Client: My target is a cyclic nucleotide-binding domain protein from Bacteriovoracales, possibly just one domain of it.
Target sequence: MNDFLNNEGPKPIKFKKGQVLYVEGEPSNYVYLIKSGIVKLIKEDAGRLVAIARLKDKEFIGLESFFSDSSRKESAVAVEETNAFMIKRNDLKGAMKTCPEWMNDLISLMSGRLENTMDILRAHRISDDLEQGFGFGQDEEVKIKKSLEEYKKKKGL
Starting minibinder: SDKNEKLLQRVLQFVFVKLYAELARLAPELEKHPSNDEDLQEYYKELKEFVKEMGKEIKKGMPGFDPEELAEDLEEVIERILSE

Predicted structure:
Amino acid sequence: MNDFLNNEGPKPIKFKKGQVLYVEGEPSNYVYLIKSGIVKLIKEDAGRLVAIARLKDKEFIGLESFFSDSSRKESAVAVEETNAFMIKRNDLKGAMKTCPEWMNDLISLMSGRLENTMDILRAHRISDDLEQGFGFGQDEEVKIKKSLEEYKKKKGL
Amino acid sequence: SDKNEKLLQRVLQFVFVKLYAELARLAPELEKHPSNDEDLQEYYKELKEFVKEMGKEIKKGMPGFDPEELAEDLEEVIERILSE
């Protein structure tokens, strides 16, 4: 399961509708590549859930913190059945040794800029405006809050 | 294994392309949502210039770089590697 990139060829991890991938505050050790489904990145603000991104197939979860040592700055929840490849961040960092130096330099610059940009968006709640028409139904928000709390309890968070 | 190294290198190239594409998408979107906050307005200008400079640097290393086309090619290669 943790050997998706090993000899047998990795299989995507399946997340059921409503299943939590990770929560704010967890260590950021993996990048996910979505094969199918939809994941929302969510932050709690004044007792409400705020969706800061909606990610679909061919998109990465955790890309903005690729080189960061920081913990997860938002929670990630599958809002429909989702299949995603789980890729160890340190394996990707190690693979950079085989890339041209100019590419490594640009990856580092771009990932740092993206992380800083996302921090600014979170601090000013700009992502709500960018996600036009995106929101939570009242029942959806309640269910997601429950899933987040159950996940935190299981993880001792 | 050789398969895992090949996969990781292609995934890293995909990460590279997606980092650029996301920044290139965000810069005009943020410009469309101006703020009275002078620090935010300056940040939007800096982000726009950053994306311009990244595109310039990428084309030095990859003449003819087309991020949308390259992303499609990398996806196909990654899917093929994963199915082997």
Where is the site?

Consultant: It runs along the target's helices from about D91 to L130 and includes neighbouring strands and loops, around F60 for example. All structures and binding effects here come from computer models, not measurements. The best binder so far is the template for each mutant.

Client: What is expected of the binder swaps L19I and L40D?

Consultant: Binding is likely impaired. Binder L19 rests against target L63, I107, M110 and S111; isoleucine, branching nearer the backbone, gives up I107 and S111 and picks up L114. Charged D40 loses the leucine's contact with target H124. Either change could be responsible.

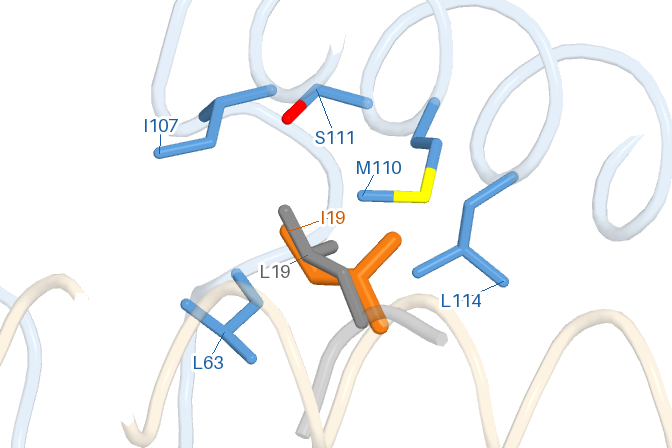
L19I beside target L63, I107, M110, S111 and L114, with the old side chain gray, the new one orange and target residues blue. The close-ups each come from a single predicted structure, whose polar contacts are dashed; the text goes by what most predictions agree on, which may be fewer bonds.

Client: Is N4Q with L23Y a gain-of-binding mutant?

Consultant: No, a large loss is predicted. Q4 finds a hydrogen bond to the target's N90 backbone, but Y23 keeps none of the leucine's contacts with target M110, R113 and L114, and the binder shifts. The ring may be too bulky there.

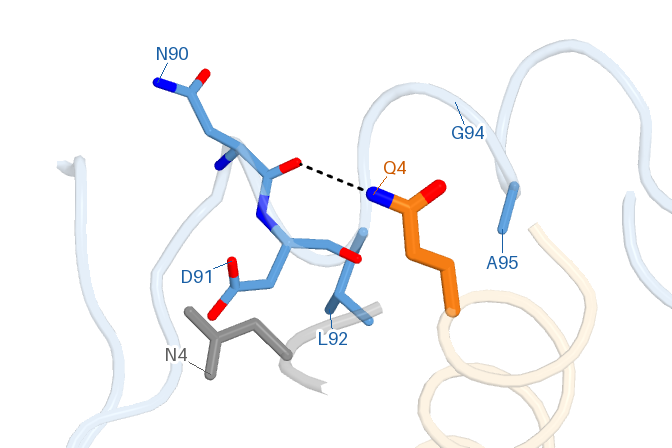
N4Q near target N90, D91, L92 and A95, with the old binder overlaid on the new pose.

Client: Would Y20M with L23H hurt the binder's grip?

Consultant: Yes, severely, in the prediction. Position 20 leaves target M110, position 23 again loses its partners, and the binder moves. Both rings tried at 23 accompany large losses, suggesting that leucine fits better, though neither comes alone.

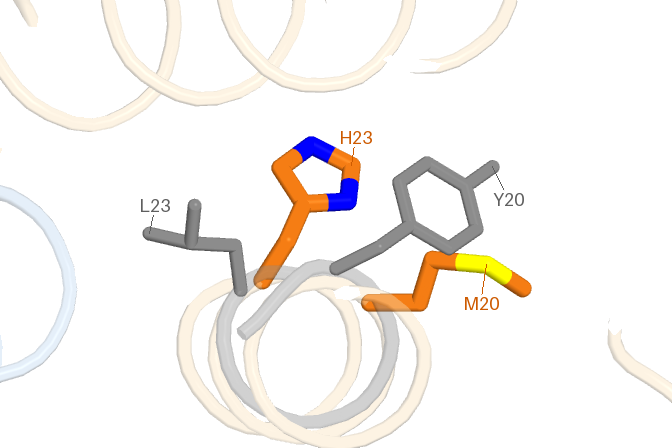
L23H and Y20M, with the old binder overlaid on the new pose and no target residue close enough to draw.

Client: How would you characterise V11P with L19I?

Consultant: Predicted binding is weaker. P11 keeps target F60 but exchanges I87 and L92 for L33, while I19 loses L63 and I107. Proline lacks the backbone hydrogen a helix needs, so it may also distort the binder's first helix.

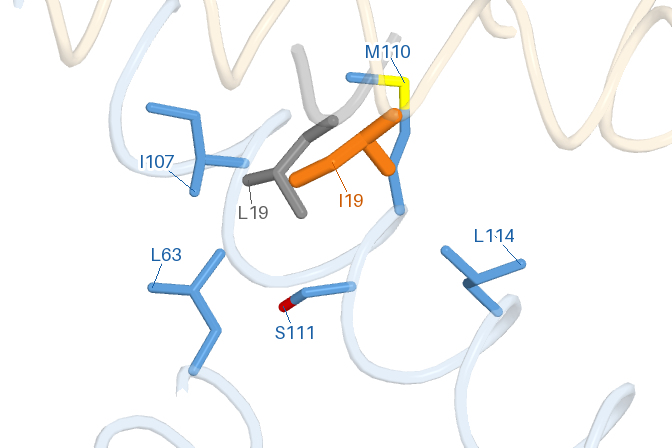
L19I among target L63, I107, M110, S111 and L114.

Client: How do Q9Y and Y43F compare with the template?

Consultant: Binding is likely comparable, so the template stays. Y9 trades a hydrogen bond to target T98 for contact with C99. F43, lacking the hydroxyl, loses hydrogen bonds to target N116 and T117 but still lies against T117 and I120. Those bonds seem dispensable, unless the swaps offset each other.

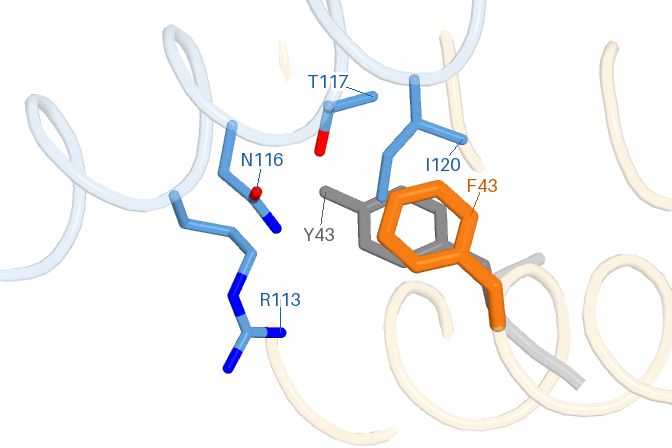
Y43F beside target R113, N116, T117 and I120.

Client: Does K18F with M54F gain binding?

Consultant: No, it is predicted to lose heavily, and no reliable bound arrangement emerges. In the template, K18 hydrogen-bonds to the target's K58 backbone, which phenylalanine's side chain cannot do, and flexible M54 meets target L106, L109 and M110. Which swap matters is unclear.

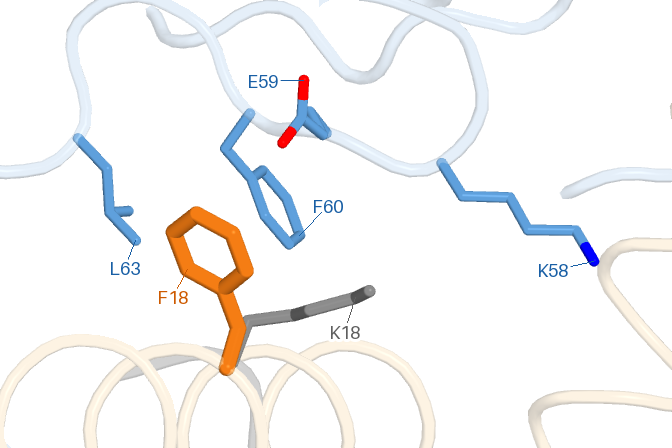
K18F near target K58, E59, F60 and L63.

Client: Would L47H with E57V weaken the hold?

Consultant: Yes, it is expected to. Position 47 leaves target R113 and hydrogen-bonds to T117, while V57 retains target L106. Binder F16, L19 and M54 each lose a contact, so the new bond may come at the expense of packing elsewhere.

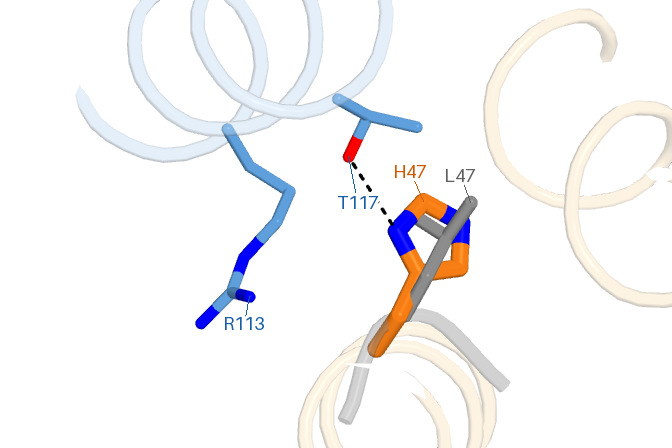
L47H beside target R113 and T117.

Client: What is the outcome for L26P with F50Q?

Consultant: Predicted binding is greatly impaired, with no dependable placement. Binder L26 only grazes the target, but proline could kink its helix. Polar glutamine replaces a ring that covers target L109, M110 and R113. Either explanation is plausible.

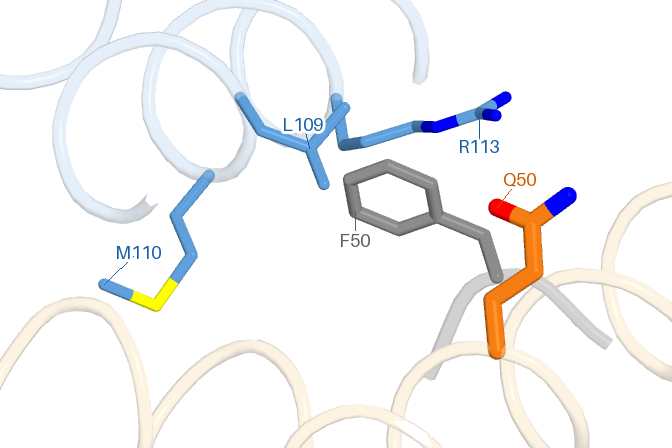
F50Q with target L109, M110 and R113.

Client: What should I expect from L8H and F16Y?

Consultant: Binding is likely much worse. Yet H8 still meets target D91, and Y16 keeps W102, M103, L106, I107 and M110. Binder L12 loses target C99 and a distant salt bridge goes, but the contacts hardly explain the drop. Burying a hydroxyl among oily side chains might be costly.

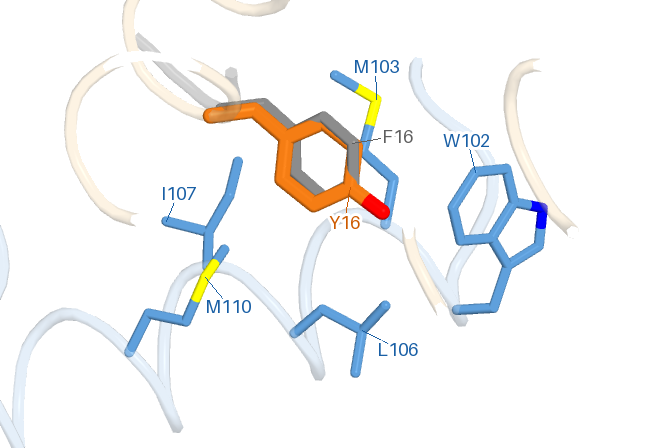
F16Y among target W102, M103, L106, I107 and M110.

Client: Is F50V with M62Q a gain?

Consultant: No, the model predicts a steep loss and cannot place the binder with confidence. Valine is much smaller than the ring lying on target L109, M110 and R113, and glutamine is more polar than the methionine against target W102. Their effects cannot be separated.

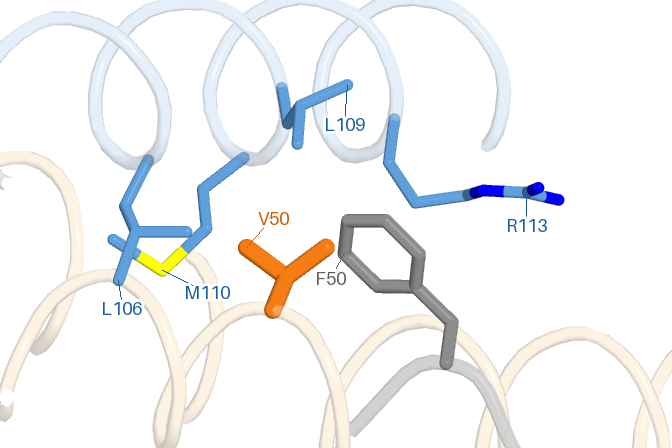
F50V overlaid on the earlier pose, near target L106, L109, M110 and R113.

Client: Would Q9H with L30S hurt?

Consultant: Yes, predicted binding weakens and the binder repositions. H9 meets target M103 in place of T98, and small, polar S30 lets go of target L121. Since position 9 accepts tyrosine in another mutant, I tentatively suspect the lost leucine.

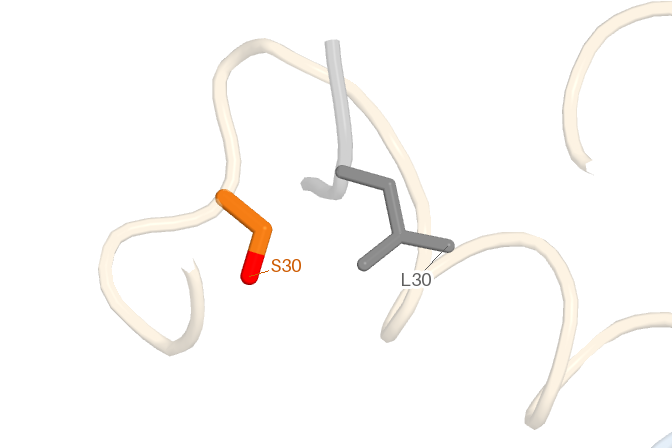
L30S, with the old binder overlaid on the new pose and no target residue near enough to draw.

Client: How do you assess L8I with V15P?

Consultant: Computed binding falls sharply. Position 8 moves from target D91 to A95. P15 keeps target F60 and L63, but binder L7, V11 and L12 each lose a partner, which would fit a proline disturbing that helix.

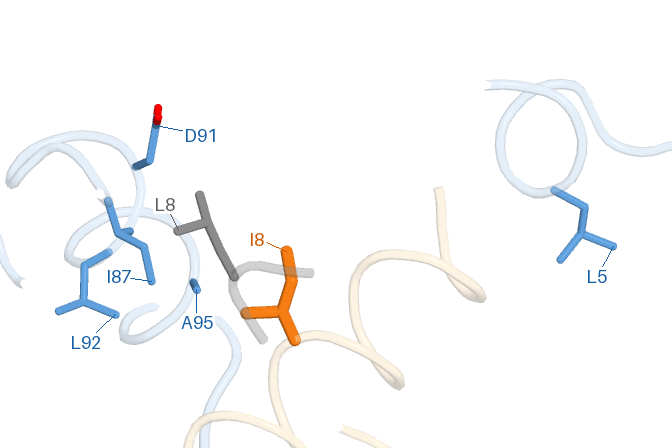
L8I beside target L5, I87, D91, L92 and A95.

Client: Where do G61R and E75F stand against the template?

Consultant: Binding is likely improved, and this mutant becomes the template. R61 lies against target W102, which glycine scarcely reaches. F75 gives up a salt bridge to target K58 but still touches that residue and adds L33. Long side chains suit a tryptophan face, and a ring suits leucine and lysine's hydrocarbon stem, so both may contribute.

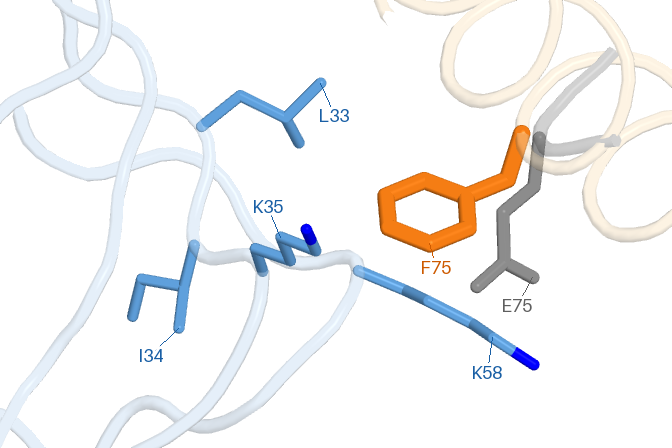
E75F beside target L33, I34, K35 and K58.

Client: Does adding D37H and R61I gain binding?

Consultant: No, a large loss is expected. I61 still touches target W102, while position 37 loses its faint contact with target H124. The binder shifts, pulling its L7 and L8 off target P10. The local contacts don't reveal why.

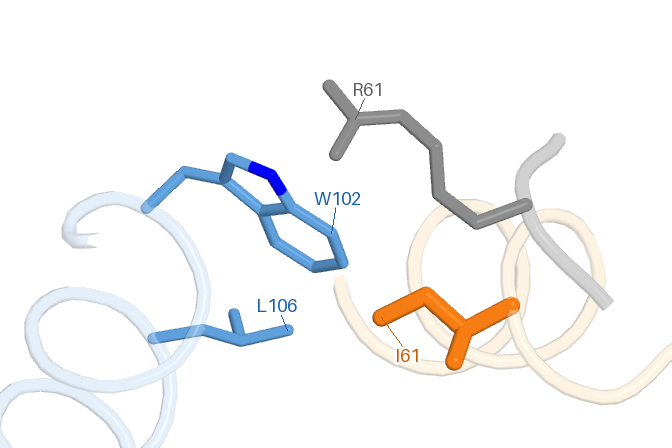
R61I near target W102 and L106.

Client: Would L19I with M54F loosen the grip?

Consultant: Yes, predicted binding declines. F54 keeps target L106 and M110 and adds L109, but I19 loses L63 and I107. Every mutant with L19I loses I107 and fares worse, which points to leucine's shape without isolating it.

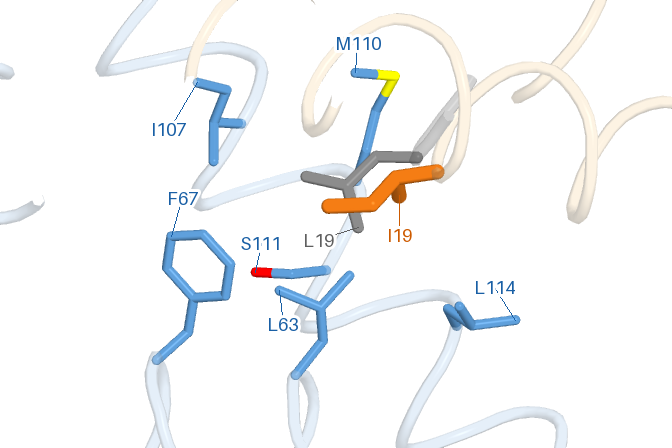
L19I among target L63, F67, I107, M110, S111 and L114.

Client: How would you describe Q13K with V15L?

Consultant: Modelled binding is impaired. Position 13 has no lasting target contact before or after. L15 leaves target F60 and, as the binder shifts, meets L63, I107, M110 and S111, the partners of binder L19 in the template. The larger side chain may push the helix out of register.

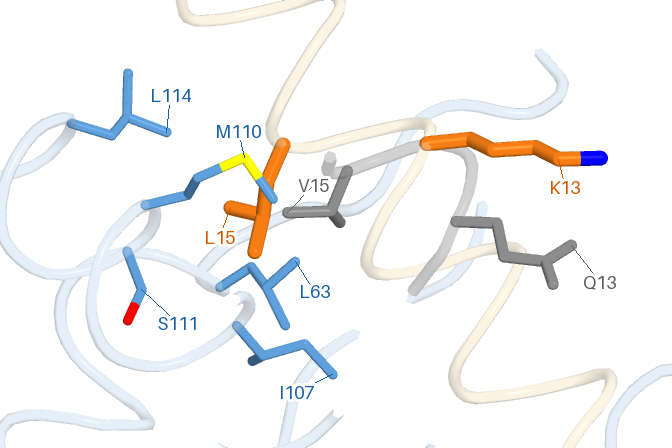
V15L and Q13K, with target L63, I107, M110, S111 and L114 and the old binder overlaid on the new pose.

Client: What is the forecast for F50I with M62V?

Consultant: Binding is likely about the same, so the template stays. I50 only brushes target R113, losing L109 and M110, and V62 hardly reaches target W102. The ring at 50 is therefore not essential here. Isoleucine may preserve enough oily bulk where valine and glutamine do not, though the accompanying swaps and the template also differ.

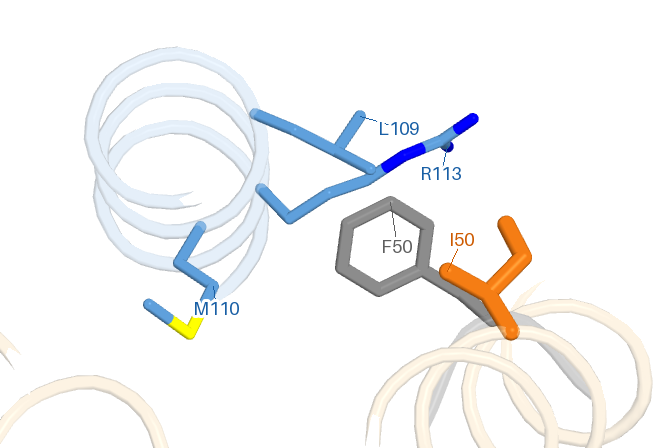
F50I beside target L109, M110 and R113.

Client: Is L7R with S83P a gain-of-binding mutant?

Consultant: Yes, a gain is predicted, and both swaps are kept. R7 maintains the contact with target P10. P83 rests against target P12, where serine has no stable partner, and binder E5 gains target T98. Position 83 is in a loop, where proline's rigid ring can add nonpolar contact without breaking a helix, though either swap could be responsible.

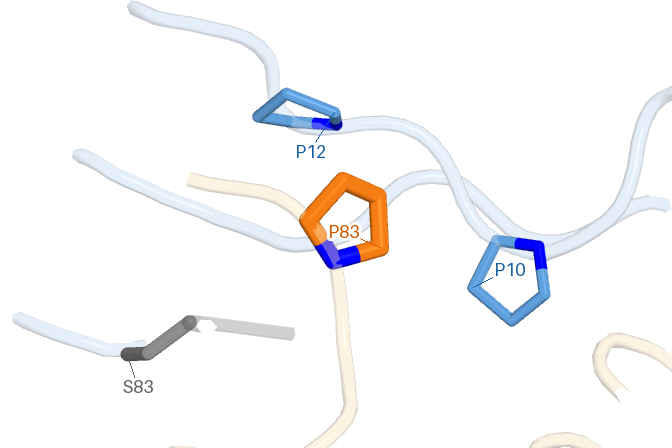
S83P with target P10 and P12, the old binder overlaid on the new pose.

Client: Which design is best overall?

Consultant: The one carrying L7R, G61R, E75F and S83P. Its predicted binding is far better than the start's, and its interface is modelled with confidence.
Final sequence: SDKNEKRLQRVLQFVFVKLYAELARLAPELEKHPSNDEDLQEYYKELKEFVKEMGKEIKKRMPGFDPEELAEDLFEVIERILPE

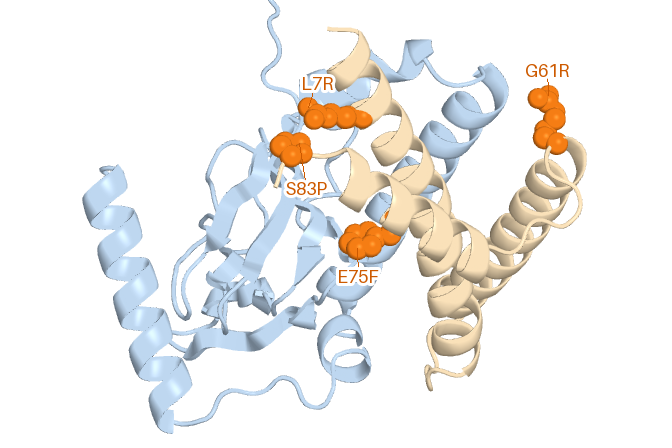
The final complex, with the target pale blue, the binder pale orange and side chains changed from the start as orange spheres.

Client: So what does this target want from a binder?

Consultant: The predictions favor an unbroken first helix with closely fitted nonpolar side chains. Binder V11 and V15 sit on target F60, L12 and F16 around I107, and L19 and L23 around M110. Binder K18 supplies a hydrogen bond to the target's K58 backbone, and L30 covers target L121. On the second helix, they favor a sizeable nonpolar residue at 50 and a ring at 43, whose hydroxyl seems optional.

At the edges, they favor R61 on target W102 together with F75 on L33 and K58, and R7 with P83 on the target's P10 and P12. They argue against proline within the first helix, isoleucine at 19, rings at 23, extra bulk at 15 and polar groups at 16, 30 or 50. Because every swap comes paired with another, each single-position preference remains an inference.